Biochemist: The target is a DNA repair protein from Spiroplasma, possibly a single domain of it.

Target sequence: MKVIFHIDMNSFFASCHQVANPHLQGKPLVVANSSRRAVVTTANYEARQLGINSSMPLYKAKEICHHLEIVKQDFDLYVDFAQKLFDFNW

Starting nanobody, numbered sequentially: QVQLVESGGGLVQVGGSLRLSCVVSGSVAVVLQIGWYRQAPGKRREMVADIYIGGSTDYAGSVKGRFTISRDNAKKTSYLQMNNVKPEDTGVYYCRLISRGEYWGQGTQVTVSS

Predicted complex (target, then binder):
Amino acid sequence: MKVIFHIDMNSFFASCHQVANPHLQGKPLVVANSSRRAVVTTANYEARQLGINSSMPLYKAKEICHHLEIVKQDFDLYVDFAQKLFDFNW
Amino acid sequence: QVQLVESGGGLVQVGGSLRLSCVVSGSVAVVLQIGWYRQAPGKRREMVADIYIGGSTDYAGSVKGRFTISRDNAKKTSYLQMNNVKPEDTGVYYCRLISRGEYWGQGTQVTVSS
């Protein structure tokens, strides 16, 4: 399925995870990096409504929302989804 | 094998302009992000500009309003237009590409002289 719309990379990463795992839909969700002191790289709409933003330390995001859904960056997932949305590879 | 080749570096006078190119060869899947980094002697490599798959861009504060990043998907090329260059812009400029993996070019030297 081809979707024509303006895509923000940060919104795209979170959306990929929610499509891949429908249990995450409608819940506050963040994408975090894999470092020892992880930070939020992307926050979906629900998480942003709670005041959770990109660059926030993950521990602070957890203090704001105890039931926060957290997924790690998965570039293979993002590439696989992006290939379905775009007609070209480099 | 994926290769990134930077070109367009050289000597440029303060206040002048220079355009760098990063040509990607080989087969790579969707490019999620491509960007430019630079390293001056004795300093750490720093981000200069990024462009994302959806077209949004990000710049280091020191280059905002002077540098412009773009990508031409048909030519598999990213450009960095450097205007009103300053001595602190001197360094080796590297192209970085994010897809399923991270790829770096060999770098191109930019030297700003008065």
């Amino acid at each position: 399925m081809k979707v024509i719309f303006h895509i923000d990379m940060n919104s795209f990463f979170a959306s990929c995870h929610q499509v891949a795992n429908p249990h995450l839909q409608g819940k506050p969700l963040v994408v975090a990096n894999s470092s020892r002191r992880a930070v939020v790289t992307t926050a979906n709409y629900e998480a942003r409504q709670l005041g959770i933003n990109s660059s926030m330390p993950l521990y602070k995001a957890k203090e704001i929302c105890h039931h926060l859904e957290i997924v790690k960056q998965d570039f293979d997932l993002y590439v696989d989804f992006a290939q379905k949305l775009f007609d070209f590879n480099w | 094998q994926v290769q990134l080749v930077e070109s367009g570096g050289g000597l440029v006078q303060v206040g002048g302009s220079l355009r760098l190119s990063c040509v990607v060869s080989g087969s790579v899947a969707v490019v999620l992000q491509i960007g430019w980094y630079r390293q001056a002697p004795g300093k750490r490599r720093e981000m200069v500009a990024d462009i994302y798959i959806g077209g949004s861009t990000d710049y280091a504060g020191s280059v905002k309003g002077r540098f412009t990043i773009s990508r031409d998907n048909a030519k598999k090329t990213s450009y960095l237009q450097m205007n009103n260059v300053k001595p602190e812009d001197t360094g080796v400029y590297y192209c970085r590409l994010i897809s399923r993996g991270e790829y770096w070019g060999q770098g191109t030297q930019v030297t700003v002289s008065s």

Structural biologist: Every structure and effect on binding here comes from a prediction model, so these are presumably reasonable guesses rather than measurements.

Biochemist: In the first round, does the binder mutation Gly54Phe push predicted affinity up or down?

Structural biologist: Neither, it seems. This CDR2 glycine has no steady contact, whereas phenylalanine lies against target Met9, Phe12, Phe86 and Phe88. Binder Ile53 and Asn73 lose contacts, however, perhaps cancelling the gain. The starting design remains our template, the best so far.

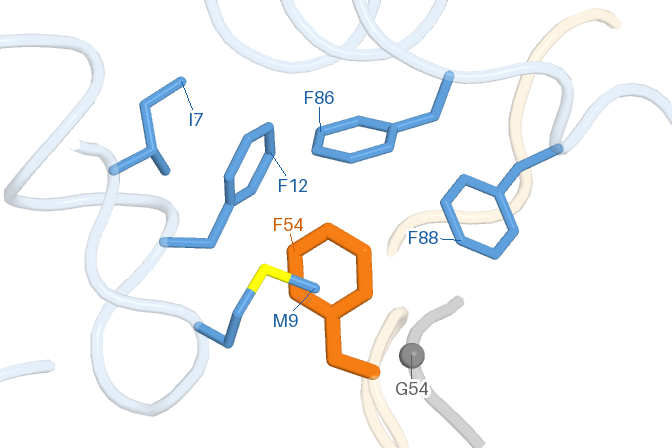
Gly54Phe near target Met9, Phe12, Phe86 and Phe88, with the old residue gray, the new orange and the target's blue. Each close-up shows one of several predicted models, with close polar atoms joined by dashes; some don't hold up in repeat predictions, and the text doesn't count them.

Biochemist: Consider Ile34Val in CDR1. Does it raise, lower or preserve predicted binding?

Structural biologist: Preserves it. Both side chains rest on target Trp90, so isoleucine's extra carbon seems dispensable. The template stays.

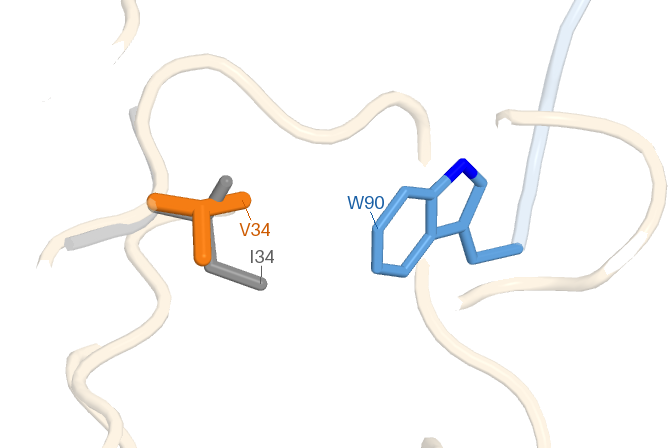
Ile34Val beside target Trp90, with the old binder laid onto the new pose.

Biochemist: True or false: Val30Arg, Val31Ile, Leu32Pro and Ile53Leu together would boost predicted affinity.

Structural biologist: False; it drops, and the binder has no reliable placement. In the template, Val30 touches target Ala82 and Gln83, Val31 touches Trp90, Leu32 touches Phe75, Tyr78 and Val79, and Ile53 touches Phe86. A new charge or a proline could upset this largely hydrophobic packing, but no single mutation can be blamed.

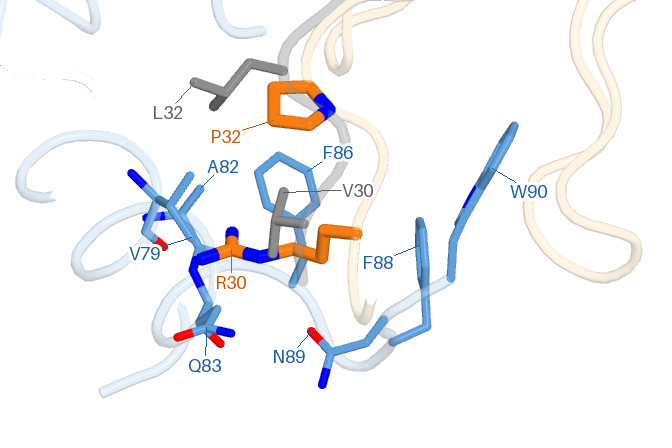
Leu32Pro and Val30Arg near target Val79, Ala82 and Gln83, with the variant laid onto the earlier pose.

Biochemist: Is Arg100Lys predicted to bind better than the template, worse, or the same?

Structural biologist: Worse. This CDR3 arginine forms salt bridges with target Asp76 and Asp80 and leans on Val79. Lysine keeps the charge, yet the pose becomes uncertain. Arginine's broad guanidinium group probably spans the aspartates better than an amine can.

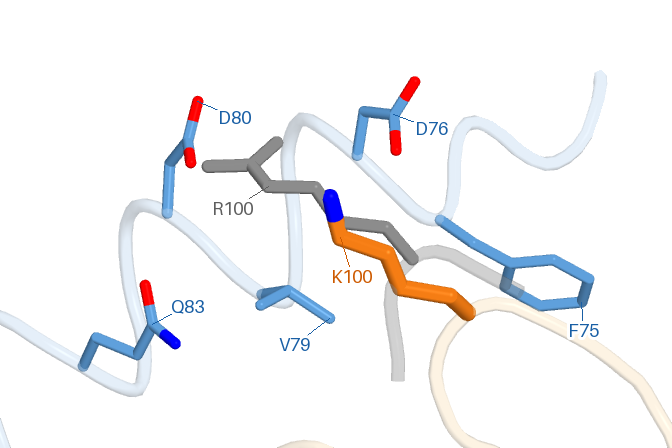
Arg100Lys near target Asp76, Val79 and Asp80.

Biochemist: Is modelled binding worse or better with Ser27Ile and Leu32Trp?

Structural biologist: Worse, with no dependable binding geometry. Ser27 only grazes target Trp90, while Leu32 fits against target Phe75, Tyr78 and Val79. Tryptophan may be too bulky there, though the two mutations aren't separated.

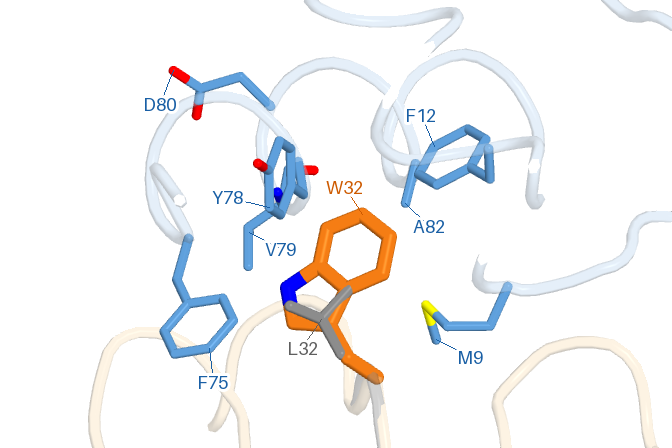
Leu32Trp near target Phe75, Tyr78 and Val79, with the variant laid onto the earlier pose.

Biochemist: I'd welcome your opinion on whether Gly54Asp moves predicted affinity up or down.

Structural biologist: Neither direction, apparently. Aspartate gains a contact with target Met9 that glycine lacks, but a carboxylate has little to offer a nonpolar side chain. We keep the template.

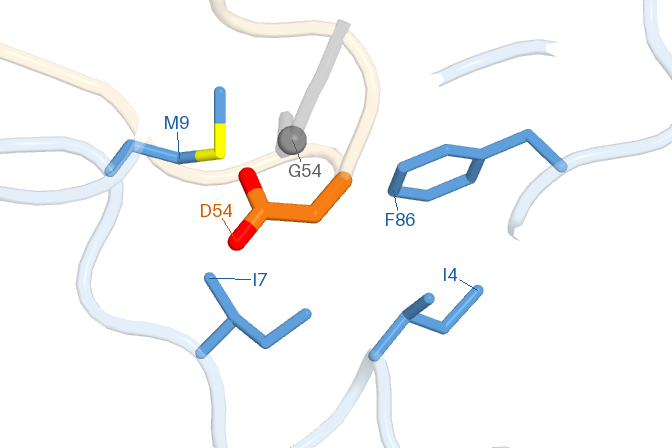
Gly54Asp near target Ile7, Met9 and Phe86.

Biochemist: Take Arg100Tyr. Does it raise, lower or preserve computed binding?

Structural biologist: Lowers it, and the model cannot settle on a pose. Tyrosine is uncharged, so it cannot replace arginine's salt bridges to target Asp76 and Asp80, which is the likely cost.

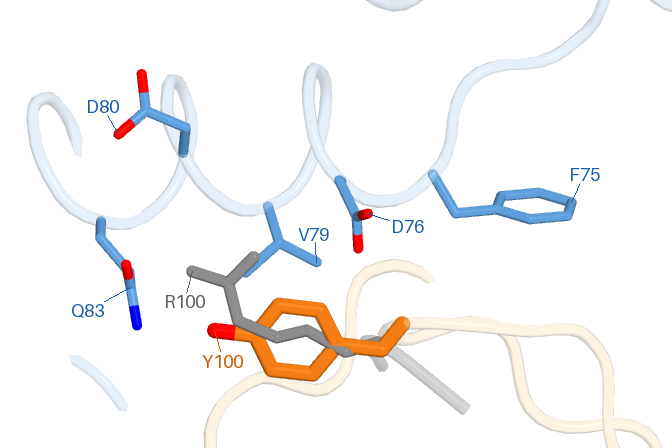
Arg100Tyr near target Asp76, Val79 and Asp80.

Biochemist: True or false: Val28Ile with Ala29Pro would boost predicted affinity.

Structural biologist: False; it stays level. Ile28 still lies against target Trp90 but loses valine's backbone hydrogen bond to it. Pro29 settles on target Val79, which alanine only brushes. These may offset each other, and the template stands.

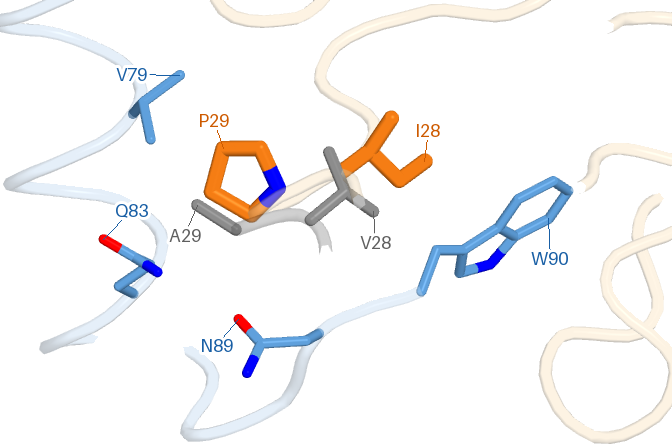
Ala29Pro and Val28Ile near target Val79 and Trp90.

Biochemist: With Val28Ile, Ala29Gly, Tyr52Asp and Ile53Leu, is predicted binding better, worse or the same?

Structural biologist: Worse. In the template, Val28 holds target Trp90 and Ile53 meets target Phe86, while Ala29 and Tyr52 make only glancing contacts. The variant has no trustworthy pose, so contacts cannot identify the cause.

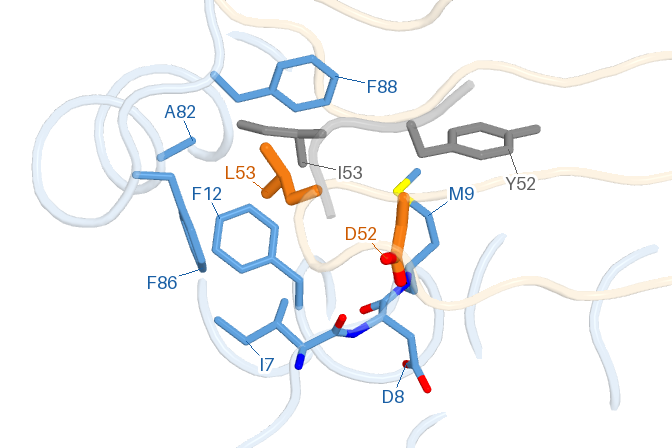
Ile53Leu and Tyr52Asp near target Met9, Phe12 and Phe86.

Biochemist: Is binding expected to be worse or better with Ser27Ile, Val31Phe, Tyr52Ile and Arg100Lys?

Structural biologist: Worse, and the placement is unresolved. Ser27 and Tyr52 are peripheral, but Val31 touches target Trp90 and Arg100 bridges the target's aspartates. Arg100Lys is unfavorable alone, so it may be explanation enough.

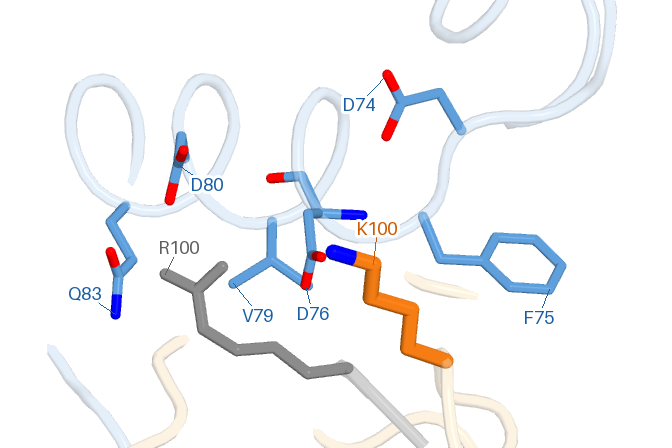
Arg100Lys near target Asp76 and Asp80, with the variant laid onto the earlier pose.

Biochemist: Do Ser27Glu, Ala29Gly, Tyr52Asp and Ile53Met push predicted affinity up or down?

Structural biologist: Up, and this becomes the template. Gly29 gains a backbone hydrogen bond to target Trp90, which Glu27, like serine, only skims. Asp52 sits closer against target Met9, and Met53 extends beyond target Phe86 to Met9 and Phe12. Binder Val31 and Ile34 pick up target Phe88 as binder Asn73 releases it.

Flexible methionine may suit this hydrophobic patch. Ala29Gly and Tyr52Asp also appear in the unfavorable ninth round, so context matters and no mutation earns sole credit.

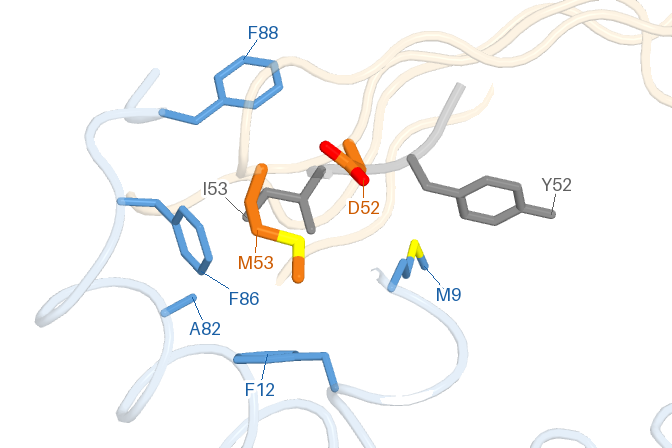
Ile53Met and Tyr52Asp near target Met9, Phe12 and Phe86.

Biochemist: Consider Gly54Phe with Ile98Arg. Do they raise, lower or preserve predicted binding?

Structural biologist: They raise it, and both join the template. Where glycine just brushes target Phe86, Phe54 covers target Ile7, Asp8, Met9, Phe12 and Phe86. Arg98 keeps isoleucine's contact with target Phe75, and binder Arg100 adds a hydrogen bond to the target's Asp76 backbone, though CDR1 sheds some packing. Gly54Phe alone is neutral in the starting design, so the gain may depend on Arg98 or the remodelled loops.

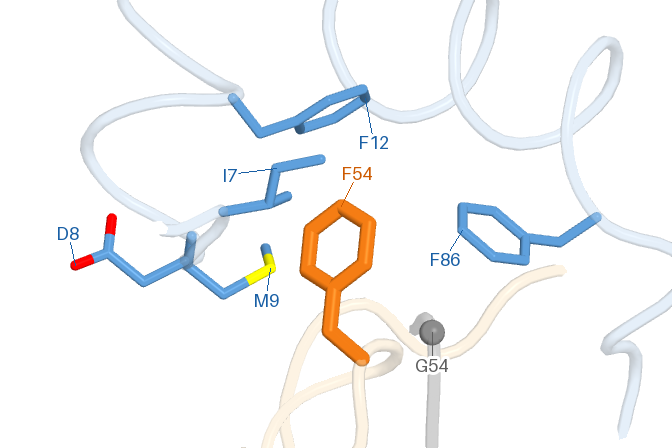
Gly54Phe near target Ile7, Asp8, Met9, Phe12 and Phe86.

Biochemist: True or false: Phe54Leu with Arg98Lys would boost modelled affinity.

Structural biologist: False; it falls. Leu54 keeps most of the ring's contacts but misses target Phe12. Lys98 still touches target Phe75, while binder Arg100 loses its hydrogen bond to the target backbone. Either loss could matter.

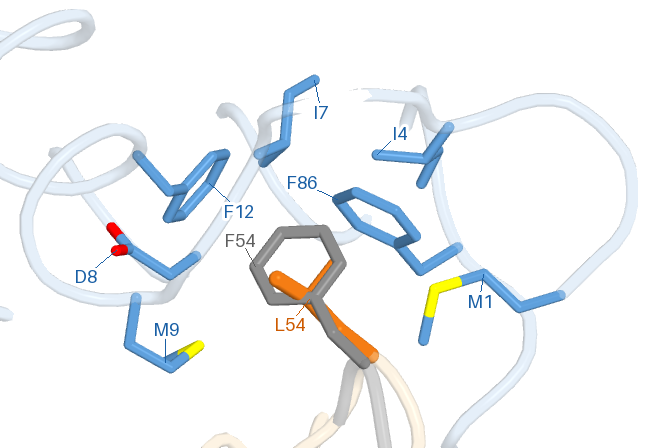
Phe54Leu near target Met9, Phe12 and Phe86.

Biochemist: Is the variant with Val30Arg, Leu32Trp, Phe54Tyr and Arg100Ser predicted to be better, worse or the same?

Structural biologist: Far worse, with no credible pose. Val30 and Leu32 normally lie along the target helix around Val79, Phe54 covers the target's Met9 patch, and Arg100 supplies salt bridges. All these are altered at once, so the blame cannot be divided.

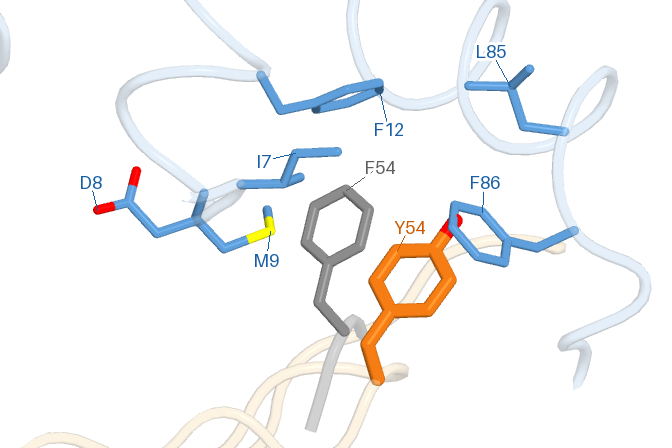
Phe54Tyr near target Met9, Phe12 and Phe86, with the variant laid onto the earlier pose.

Biochemist: Is predicted binding worse or better with Arg100Val?

Structural biologist: Worse. Valine touches target Asp76 and Val79, but the salt bridges and the hydrogen bond to the target backbone vanish. Packing alone seems a poor substitute at this acidic site.

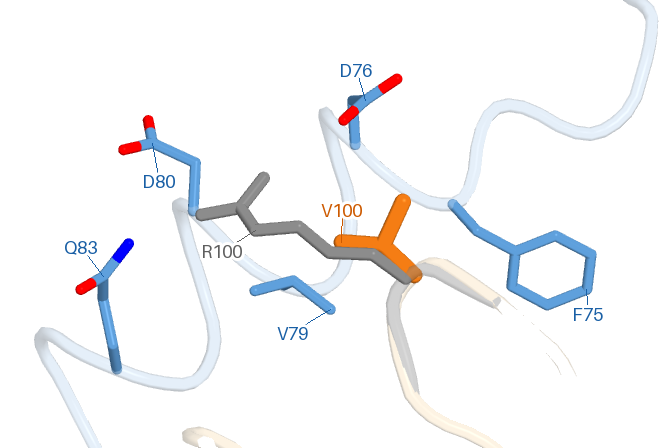
Arg100Val near target Asp76, Val79 and Asp80.

Biochemist: What about Val28His with Asp52Trp: does computed affinity go up or down?

Structural biologist: Down. Trp52 adds target Phe13 to aspartate's Met9 contact, and His28 still touches target Trp90. But binder positions 28, 29 and 30 lose their backbone hydrogen bonds to the target's tail, and Met53 leaves target Phe86. The bulkier residues may displace the loops.

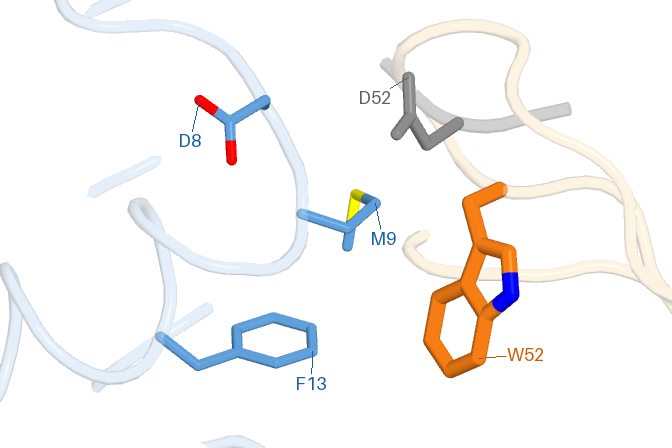
Asp52Trp near target Asp8, Met9 and Phe13.

Biochemist: Consider Ser99Glu in CDR3. Does it raise, lower or preserve predicted binding?

Structural biologist: Preserves it. Either residue makes only passing contact with target Phe75 and Val79. Binder Val28 and Val30 lose some contacts, including backbone hydrogen bonds, at no evident cost. The template keeps serine.

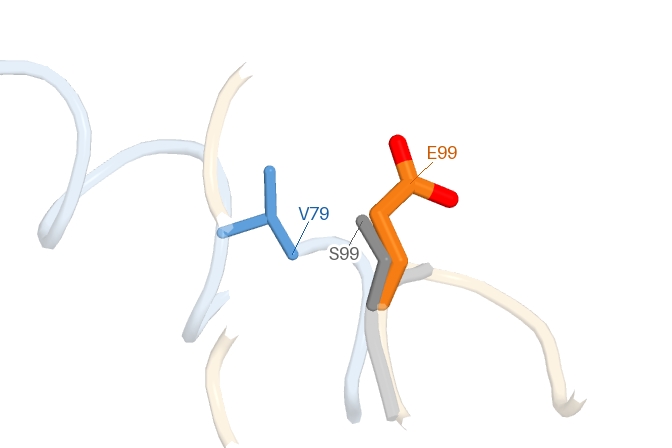
Ser99Glu near target Val79.

Biochemist: True or false: Leu32Val, Asp52Gln, Phe54Tyr and Ser99Ala would boost predicted affinity.

Structural biologist: False; it drops sharply and the pose is left in doubt. Valine may fall short of target Tyr78 and Val79, which Leu32 reaches, and tyrosine brings a hydroxyl to Phe54's mostly nonpolar site. Asp52's contact with target Met9 is also at stake, while Ser99 is marginal. Both large drops include Phe54Tyr, but it is never tested alone.

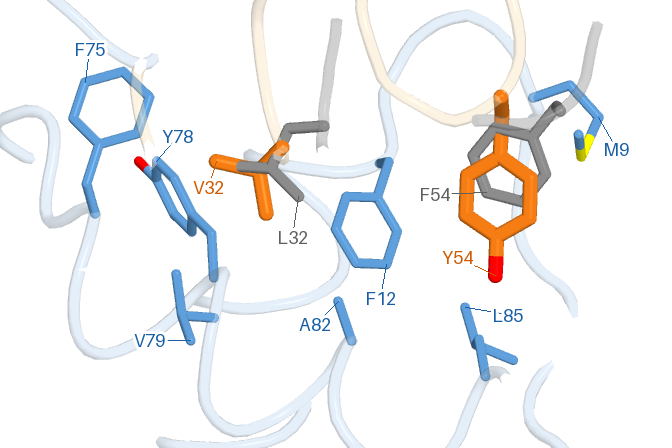
Phe54Tyr and Leu32Val near target Met9, Phe12, Tyr78 and Val79.

Biochemist: Is Gln33Phe, in CDR1, predicted to bind better than the template, worse, or the same?

Structural biologist: Better, so it is kept. Glutamine hardly reaches target Met9, whereas phenylalanine presses against target Met9 and Phe13, plausibly burying more hydrophobic surface. Binder Arg100 also gains a hydrogen bond to target Gln83, although Val28 and Val30 give up backbone hydrogen bonds.

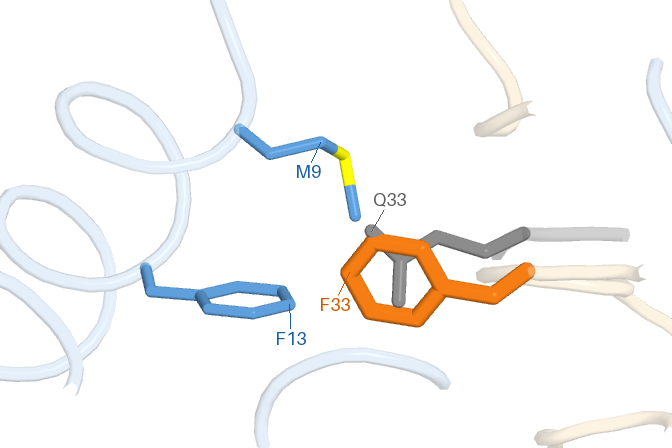
Gln33Phe near target Met9 and Phe13.

Biochemist: Which design is best overall?

Structural biologist: This last one, carrying Ser27Glu, Ala29Gly, Gln33Phe, Tyr52Asp, Ile53Met, Gly54Phe and Ile98Arg. It is predicted to bind far better than the starting design, with a confidently modelled interface.

Final sequence: QVQLVESGGGLVQVGGSLRLSCVVSGEVGVVLFIGWYRQAPGKRREMVADIDMFGSTDYAGSVKGRFTISRDNAKKTSYLQMNNVKPEDTGVYYCRLRSRGEYWGQGTQVTVSS

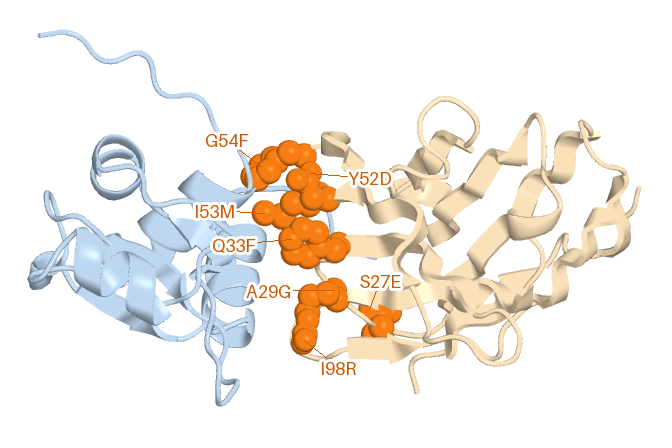
The final complex, with the target pale blue, the binder pale orange and side chains that differ from the start as orange spheres.

Biochemist: So what does this target want from a binder?

Structural biologist: The predictions favor broad hydrophobic coverage beside a charged anchor. The target's patch of Met9, Phe12, Phe13, Phe86 and Phe88 takes large nonpolar side chains: binder Phe33, Met53 and Phe54. Of these, only Phe33 shows a benefit as a single mutation.

The target helix bearing Phe75, Tyr78, Val79 and Ala82 is met by aliphatic binder Val30 and Leu32, with Arg98 against Phe75. Target Trp90 nestles among the binder's Val28, Val31, Ile34 and nearby framework residues, and hydrogen-bonds to the backbone of binder Gly29.

The clearest preference is for arginine at binder position 100, facing target Asp76 and Asp80; lysine, tyrosine and valine each weaken predicted binding. The predictions also caution against replacing binder Leu32, putting arginine at 30, or exchanging Phe54 for leucine or tyrosine, though that evidence comes only from combined mutations. Binder positions 34 and 99 tolerate the substitutions tried, with no predicted gain.